Client: My target is late endosomal/lysosomal adaptor and MAPK and MTOR activator 5, from a mollusc: MEKSLEKHLEETFKIPGVSGIICTDEQGLCLASKGVSNSNCSGSIASVAQQAEHLRKTSNSPSIYIESENGNLLIGRRENITMAIFKSD

The starting antibody Fv is: VH: QVQLQQSGPRLVRPSQTLSLTCAISGDSISGNFTAWSWIRQSPSRGLEWLGRTFLDSKWYNDYAVSVKSRITVNPDTSRNQFTLQLNSVTPEDTALYYCAREVFLVFNFVIDYWGQGTLVTVSS VL: QSALTQPASVSGSPGQSITISCTGTSSNGGRFNPVSWYQQHPDKAPKVLLYDDSKRPSGVSSRFSGSKSGNTASLTISGLQAEDQADYHCSSQGSNFTFVFGGGTKLTVL

Structure prediction before any mutation:
């Protein structure tokens, strides 16, 4: 595990309401996670981020916000890394 | 278009509290994934980030270590504005003060709008 | 201490390209600490010029470009124009999502 990635996850996890974090490579392989029981959705997270870039071909890397009754999910992509932040309410 | 309009006194005596207000137009202070911050600028120190407030179920603050014991940033949702209070000022707090909007882009915060600036002089 | 070092001044002639460096970016994890650039004309507030190392907000000329490699971020201004004369500041995230700024670079267009 890259030490800079580990430190970044620790700082992000301190944000109020964060219940989990998954970080993936561009193929959806889980590079790191925190606060989640499994990373089975890492491929889906990466695919959502990748498809969102195709919808907005002229935009800078989009942020994706998914709101649900059981919590919220924020997804971003930078330099072939996808990060998902799970927030409980 | 988001605009930030600052107001407040420009002269403050040593040991008193510096207070500034930032009014927001074109956006809500209660928006998702935004934060509202203060930055100051002086010839000797350049730009210096002071702190922010943001809403996530309730209001939270982050402050720079250098001012953490003296600073408060408060939202005022009814007036769509936020304030800076810096206690126990000294002449070293003389600076041009800016309010700003930050957006959270998952990996980091980015400052995308700045107020016009208020020069505050701390002097006897 | 400042974690970001910029040259105090740079100069160039109209039509030339210049580059302003910002060194010290890897101290906070490299690719997890994107750099932003701000342009500040005299007596004006800073204005965001670039974010995420190289992305331009709407309304910023394509003459401004950015890159980051290792410990150094770079702002390049091509086709230098008189109105580019300003101060340029880099920033990155500090610990716990605080902001750190470089010392600033004064660009003179000769």
């Amino acid at each position: 595990m890259e030490k800079s990635l580990e430190k970044h996850l620790e700082e992000t996890f301190k944000i109020p309401g964060v219940s989990g974090i998954i970080c993936t490579d561009e193929q959806g392989l889980c590079l790191a996670s925190k606060g989640v029981s499994n990373s089975n959705c890492s491929g889906s997270i990466a695919s959502v981020a990748q498809q969102a870039e195709h919808l907005r071909k002229t935009s800078n890397s989009p942020s994706i916000y998914i709101e649900s009754e059981n919590g919220n999910l924020l997804i971003g992509r930078r330099e072939n890394i996808t990060m998902a932040i799970f927030k409980s309410d | 278009q988001v605009q930030l309009q600052q107001s407040g006194p420009r002269l403050v005596r040593p040991s008193q509290t510096l207070s500034l207000t930032c009014a927001i137009s074109g956006d809500s202070i209660s928006g998702n994934f935004t934060a509202w911050s203060w930055i100051r600028q002086s010839p000797s120190r350049g730009l210096e980030w002071l702190g922010r407030t943001f809403l996530d179920s309730k209001w939270y603050n982050d402050y720079a270590v250098s001012v953490k014991s003296r600073i408060t940033v408060n939202p005022d949702t009814s007036r769509n504005q936020f304030t800076l209070q810096l206690n126990s000022v000294t002449p070293e707090d003389t600076a041009l003060y800016y309010c700003a909007r930050e957006v959270f882009l998952v990996f980091n915060f980015v400052i995308d709008y700045w107020g016009q600036g208020t020069l505050v002089t701390v002097s006897s | 201490q400042s974690a970001l070092t910029q040259p105090a001044s740079v100069s160039g002639s109209p039509g030339q390209s210049i580059t302003i460096s910002c060194t010290g970016t890897s101290s906070n994890g490299g690719r997890f600490n994107p750099v932003s650039w701000y342009q500040q004309h005299p007596d004006k507030a800073p204005k965001v010029l670039l974010y995420d190392d190289s992305k331009r907000p709407s309304g910023v000329s394509s003459r401004f470009s950015g890159s980051k490699s290792g410990n150094t971020a770079s702002l390049t201004i091509s086709g230098l124009q008189a109105e580019d004369q300003a101060d340029y500041h880099c920033s990155s995230q500090g610990s716990n999502f605080t902001f750190v700024f470089g010392g600033g670079t004064k660009l003179t267009v000769l």

What does the site look like?

Consultant: Every structure and binding outcome here is a computed prediction, with no assay behind it. Numbering runs sequentially along each chain; binder residues carry VH or VL, and the rest are the target's.

VH Phe104, VH Val106 and VH Phe107 cover strands bearing Leu74, Ile81, Met83 and Ile85. VL Phe32 and VL Phe97 lie along the helix around His8. Salt bridges join VH Asp56 to Lys87, VL Arg31 to Glu2 and VL Asp53 to Arg78. We compare each mutant with the parent, the best design so far.

Client: Is VH phenylalanine 33 to glutamate, with VH phenylalanine 107 to threonine, an upgrade?

Consultant: No, a large predicted downgrade. In the parent, VH Phe33 rests on Tyr65 and Leu74, while VH Phe107 covers Gly76 through Arg78, Ile81 and Met83. The mutant cannot be placed reliably, but smaller polar side chains probably cover these surfaces poorly.

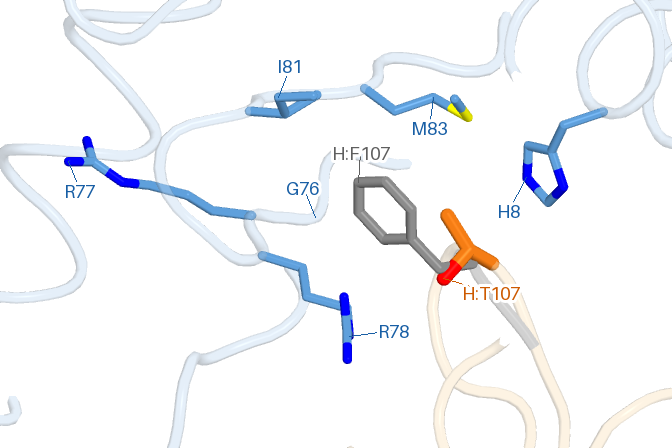
VH phenylalanine 107 to threonine on the parent's pose, near Ile81 and Met83, with the old side chain gray, the new orange and target residues blue. Here and below, any dashes link polar atoms that lie close in one sampled model; some don't hold up in repeat predictions, and the text doesn't count them.

Client: Are VH phenylalanine 54 to asparagine, VL proline 34 to serine and VL aspartate 52 to threonine together likely to hurt the interaction?

Consultant: Yes, they are predicted to hurt it badly. VH Phe54 lies against Pro16 and VL Pro34 against Arg78, which VL Asp52 only grazes. With no dependable model of the mutant complex, lost packing or a looser loop is only a guess.

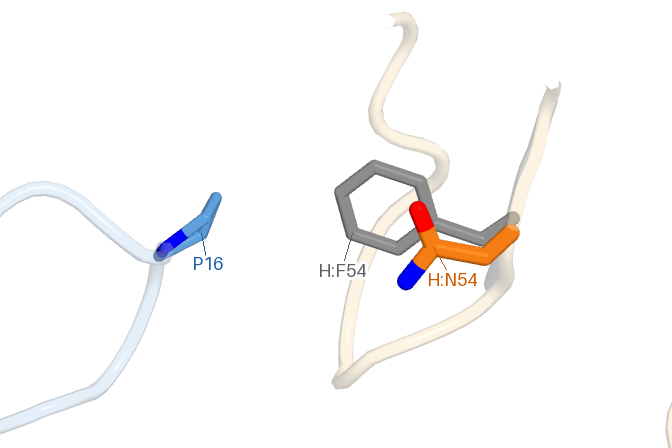
VH phenylalanine 54 to asparagine beside Pro16, overlaid on the parent's pose.

Client: Characterise the outcome of VH phenylalanine 33 to tyrosine with VL phenylalanine 32 to valine.

Consultant: Severely impaired predicted binding, with an uncertain pose. Valine probably cannot span Ser4, Leu5, His8 and Ile81 as VL Phe32 does, although the hydroxyl added at VH 33, near Tyr65 and Leu74, could also contribute.

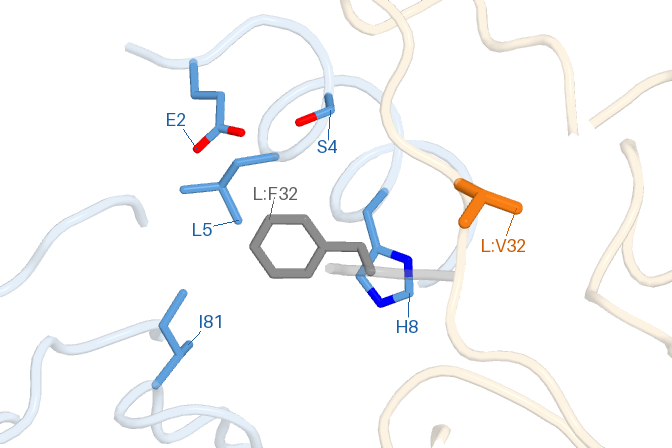
VL phenylalanine 32 to valine on the parent's pose, near Leu5, His8 and Ile81.

Client: Suppose I introduce VH aspartate 56 to serine. What happens to binding?

Consultant: Predicted binding increases, and this becomes the parent. Serine gives up the Lys87 salt bridge but sits against Pro16, hydrogen bonding to its backbone and to Asp89. The VH Ser57 backbone also bonds to Asp89, and VL Asp52 pairs with Arg78. Removing a negative charge near Asp89 may let the loop settle closer.

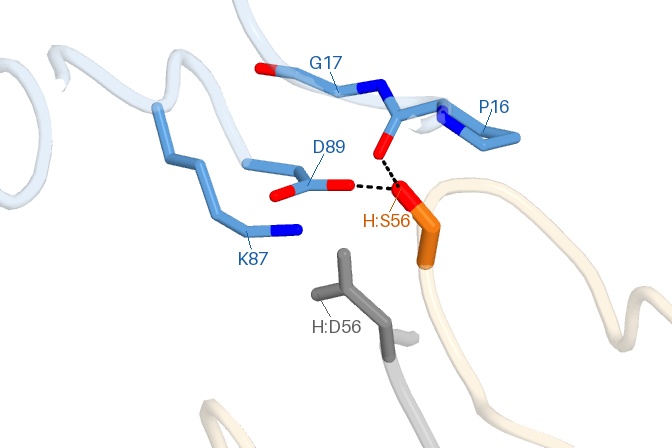
VH aspartate 56 to serine, with Pro16, Lys87 and Asp89.

Client: Does VL arginine 31 to leucine tend to improve or spoil binding?

Consultant: It tends to spoil it in the model. Leucine keeps the backbone bond to Arg78 and the packing against Glu79 and Ile81, but loses the Glu2 salt bridge and a hydrogen bond to the Glu79 backbone. This acidic edge seems to prefer a positive hydrogen bond donor.

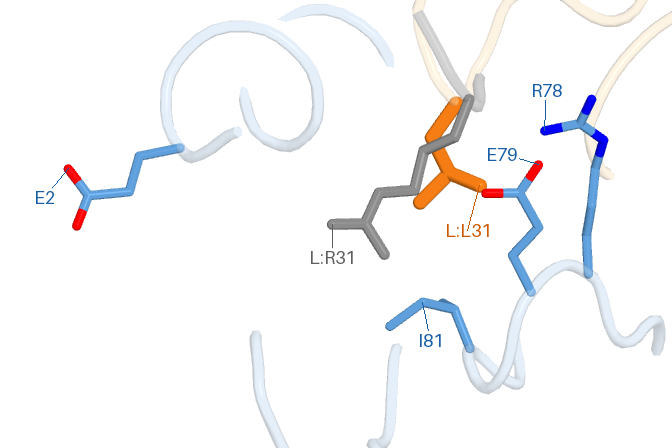
VL arginine 31 to leucine, with Glu2, Arg78, Glu79 and Ile81.

Client: Is the mutant with VH serine 56 to threonine, VH phenylalanine 107 to isoleucine and VL aspartate 53 to proline a stronger binder?

Consultant: No, it is predicted to be much weaker, and no trustworthy pose emerges. Proline cannot keep the VL Asp53 salt bridge to Arg78, isoleucine lacks the flat ring that covers Gly76, and threonine might crowd Pro16. Any of these could matter.

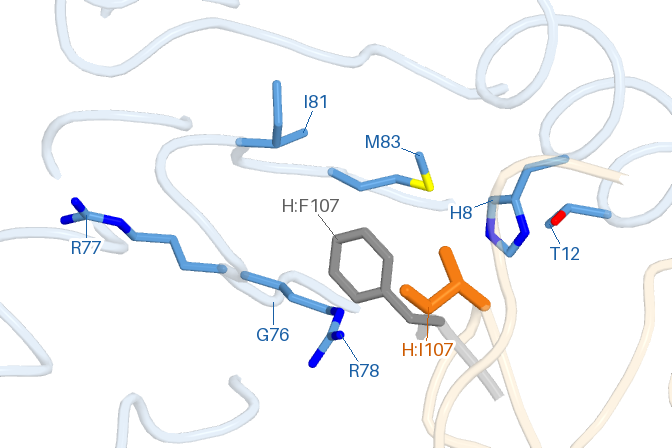
VH phenylalanine 107 to isoleucine on the parent's pose, near Gly76, Arg78 and Met83.

Client: Is combining VH asparagine 32 to glutamate, VL aspartate 53 to tyrosine and VL asparagine 96 to aspartate an upgrade?

Consultant: No, a steep computed downgrade. VH 32, previously peripheral, gains a salt bridge to Lys87 but approaches the like-charged Asp89. VL Tyr53 loses the Arg78 salt bridge, and VL 96 still only brushes Glu11. Repulsion and the lost pairing plausibly outweigh the gains.

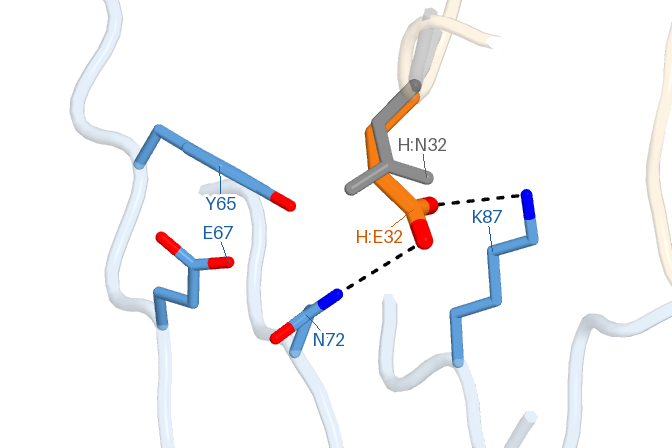
VH asparagine 32 to glutamate, with Tyr65, Asn72 and Lys87.

Client: Is VH asparagine 32 to tyrosine, with VL glycine 29 to methionine, likely to hurt?

Consultant: No, it is actually predicted to help, so both pass into the parent. VH Asn32 only skims Tyr65 and Asn72, VL Gly29 has no lasting target contact, and neither replacement makes one. The contacts don't explain this gain.

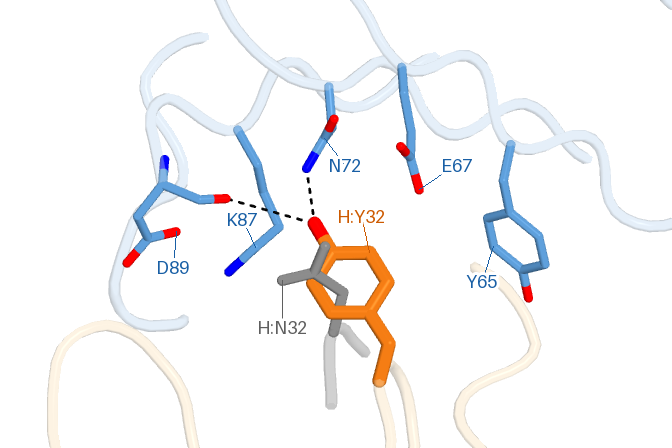
VH asparagine 32 to tyrosine, with Tyr65, Asn72 and Asp89.

Client: Characterise VL arginine 31 to lysine with VL phenylalanine 97 to isoleucine.

Consultant: Greatly impaired binding, as modelled. Lysine retains the charge but loses Glu2 and Ile81. Isoleucine still touches Glu11 and Ile15 but no longer reaches His8 or Thr12. Shape and reach seem to matter even in conservative substitutions, though I can't apportion the loss.

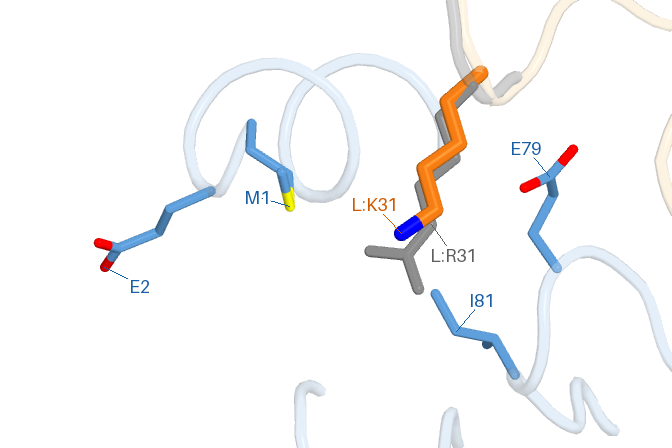
VL arginine 31 to lysine, with Glu2, Glu79 and Ile81.

Client: What happens if I introduce VH phenylalanine 104 to tryptophan and VL serine 95 to tryptophan?

Consultant: Predicted binding stays about level, so the parent stands. VH Trp104 keeps Ile15, Leu74 and Ile85 but drops a backbone bond to Tyr65. VL Trp95 lies across Lys7, His8 and Glu11, where serine made little contact. Losses elsewhere, including VH Val106 against Met83, may cancel that gain.

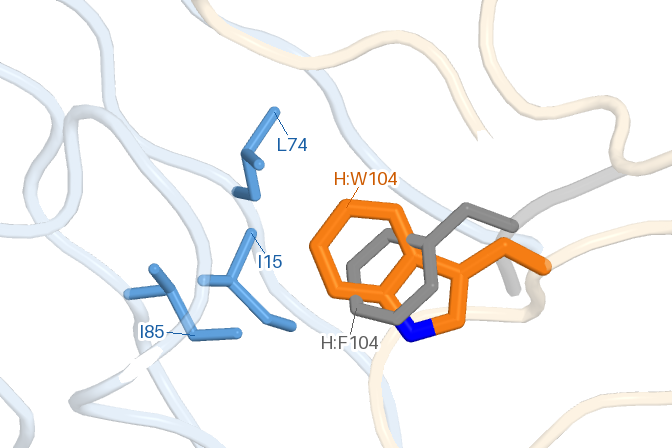
VH phenylalanine 104 to tryptophan, with Ile15, Leu74 and Ile85.

Client: Do VH tyrosine 32 to asparagine, VH serine 56 to phenylalanine and VL arginine 56 to isoleucine together improve or spoil binding?

Consultant: They improve predicted binding, and all are carried forward. VH Phe56 trades serine's bonds to Pro16 and Asp89 for packing against Ile15, Val18, Leu74 and Lys87, with a backbone bond to Lys87. VH 32 still lacks steady contact, and VL 56 still just grazes Asn60. Burying that nonpolar patch is a plausible cause, though this mutant doesn't isolate it.

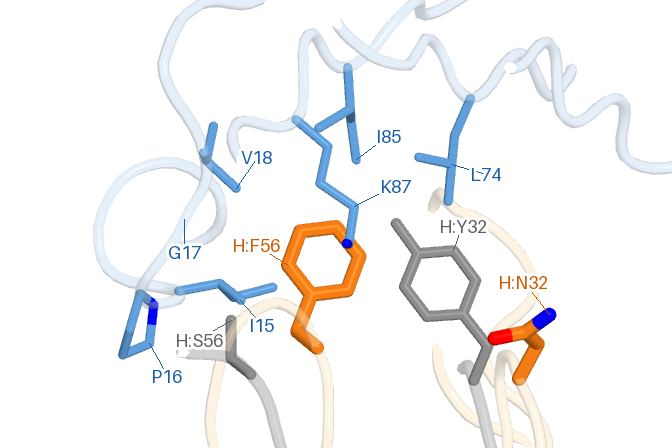
VH serine 56 to phenylalanine and VH tyrosine 32 to asparagine, with Ile15, Val18, Leu74 and Lys87.

Client: Do VH phenylalanine 107 to methionine, VL asparagine 33 to glutamine and VL phenylalanine 97 to glutamine make a stronger binder?

Consultant: No, a far weaker one by prediction. VH Met107 holds Arg78, Ile81 and Met83 but stops packing against His8, Gly76 and Arg77. VL Gln97 retains only Ile15, and VL 33 stays marginal. Losing both rings probably uncovers too much surface.

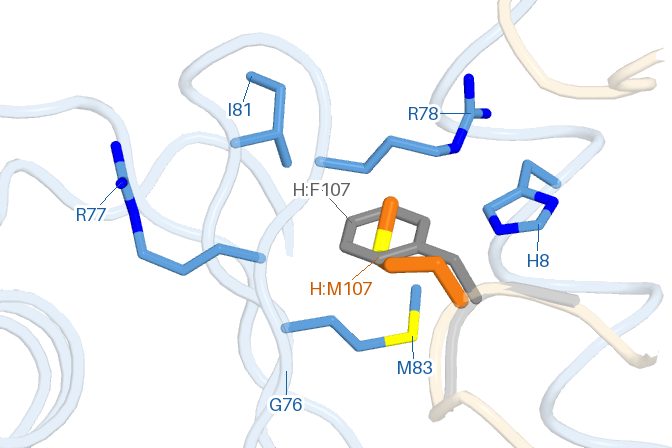
VH phenylalanine 107 to methionine, with His8, Gly76, Ile81 and Met83.

Client: Is VH isoleucine 111 to leucine, with VL phenylalanine 32 to tyrosine and VL asparagine 96 to glycine, an upgrade?

Consultant: No, a major predicted downgrade. VL Tyr32 keeps most of its packing and adds a hydrogen bond to Glu2, while VL Gly96 loses the Lys14 bond and Glu11 packing. VH 111 remains off the interface. Elsewhere, VH Phe56 leaves Val18 and Leu74, suggesting a shifted fit whose cause is unclear.

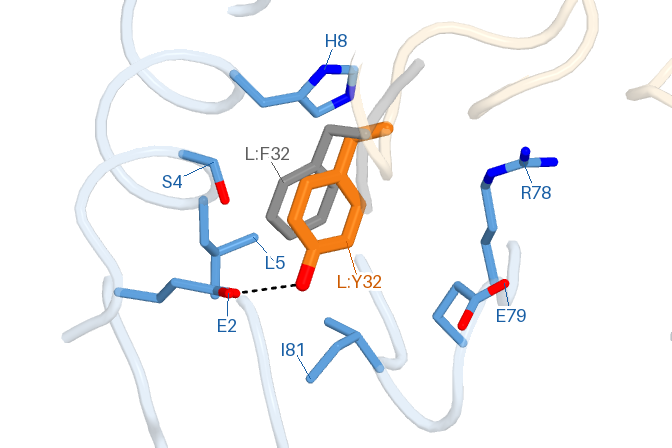
VL phenylalanine 32 to tyrosine, with Glu2, Leu5, His8 and Ile81.

Client: Is VL asparagine 96 to tyrosine likely to hurt?

Consultant: No, the modelled interaction stays about the same, and the parent is kept. Tyrosine preserves the backbone bond to Glu11 and exchanges a hydrogen bond to Lys14 for one to Lys7, apparently an even trade.

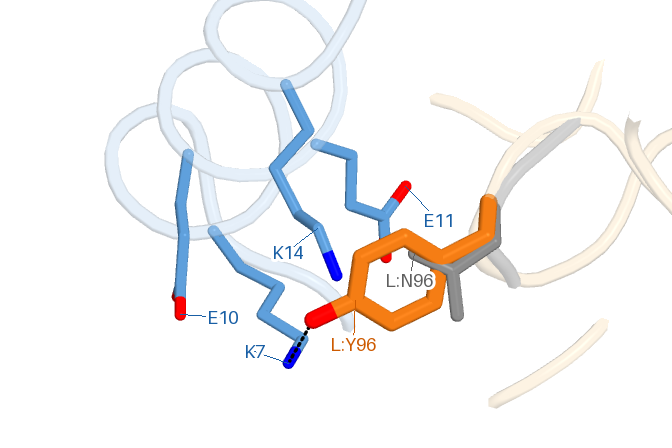
VL asparagine 96 to tyrosine, with Lys7, Glu11 and Lys14.

Client: Characterise VH phenylalanine 56 to serine with VL phenylalanine 97 to asparagine.

Consultant: Sharply impaired predicted binding. VH Ser56 recovers its bonds to Pro16 and Asp89 but vacates the nonpolar patch. VL Asn97 bonds to the Glu11 backbone and touches Ile15, yet loses His8 and Thr12. The new hydrogen bonds seem a poor substitute for aromatic packing.

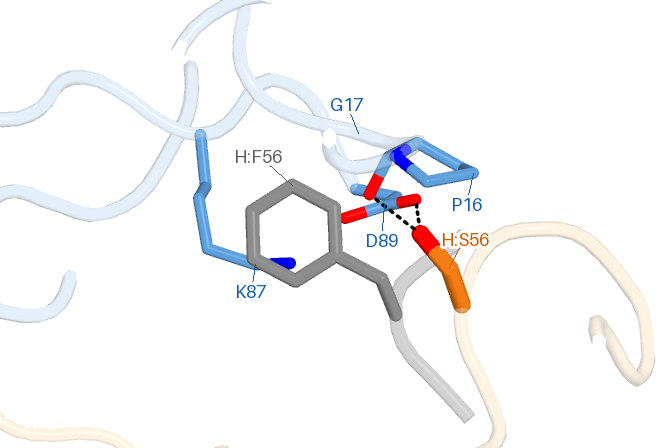
VH phenylalanine 56 to serine near Pro16, Lys87 and Asp89, with the parent overlaid on the mutant's pose.

Client: What happens with VH phenylalanine 107 to asparagine alone?

Consultant: Predicted binding falls steeply, and the complex cannot be modelled with confidence. The parent's ring joins His8 on the helix to Gly76 through Arg78, Ile81 and Met83. A small amide presumably cannot fill that space and is costly to bury.

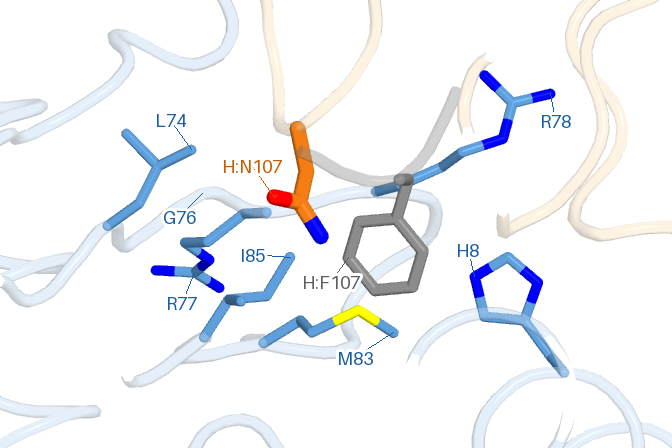
VH phenylalanine 107 to asparagine, with His8, Gly76, Arg78 and Met83.

Client: Which design ranks best overall?

Consultant: The current parent, predicted to bind far better than the start: VH: QVQLQQSGPRLVRPSQTLSLTCAISGDSISGNFTAWSWIRQSPSRGLEWLGRTFLFSKWYNDYAVSVKSRITVNPDTSRNQFTLQLNSVTPEDTALYYCAREVFLVFNFVIDYWGQGTLVTVSS VL: QSALTQPASVSGSPGQSITISCTGTSSNMGRFNPVSWYQQHPDKAPKVLLYDDSKIPSGVSSRFSGSKSGNTASLTISGLQAEDQADYHCSSQGSNFTFVFGGGTKLTVL

Its net substitutions are VH aspartate 56 to phenylalanine, VL glycine 29 to methionine and VL arginine 56 to isoleucine, and its interface is modelled confidently.

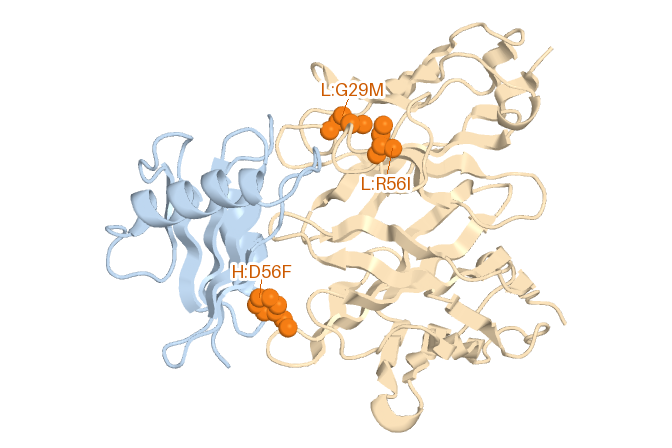
The final complex, with the target pale blue, the binder pale orange and side chains that differ from the start as orange spheres.

Client: So what does this target want from a binder?

Consultant: The predictions favor broad aromatic cover of the helix and neighboring strands. The clearest case is VH Phe107, between His8 and Met83. They also favor VH Phe56 over Ile15, Val18 and Leu74, and VL Phe32 and VL Phe97 along the helix, though that evidence comes from combined substitutions. VH Phe33, VH Phe104 and VH Val106 complete the packing around Leu74.

At the rim, they favor VL Arg31 by Glu2 and Glu79 and, less certainly, VL Asp53 against Arg78. Tyrosine at VL 96 and tryptophans at VH 104 and VL 95 appear tolerated without benefit. Avoid exchanging the central rings for smaller or polar side chains, removing those rim charges, or placing an acidic residue beside the target's Asp89.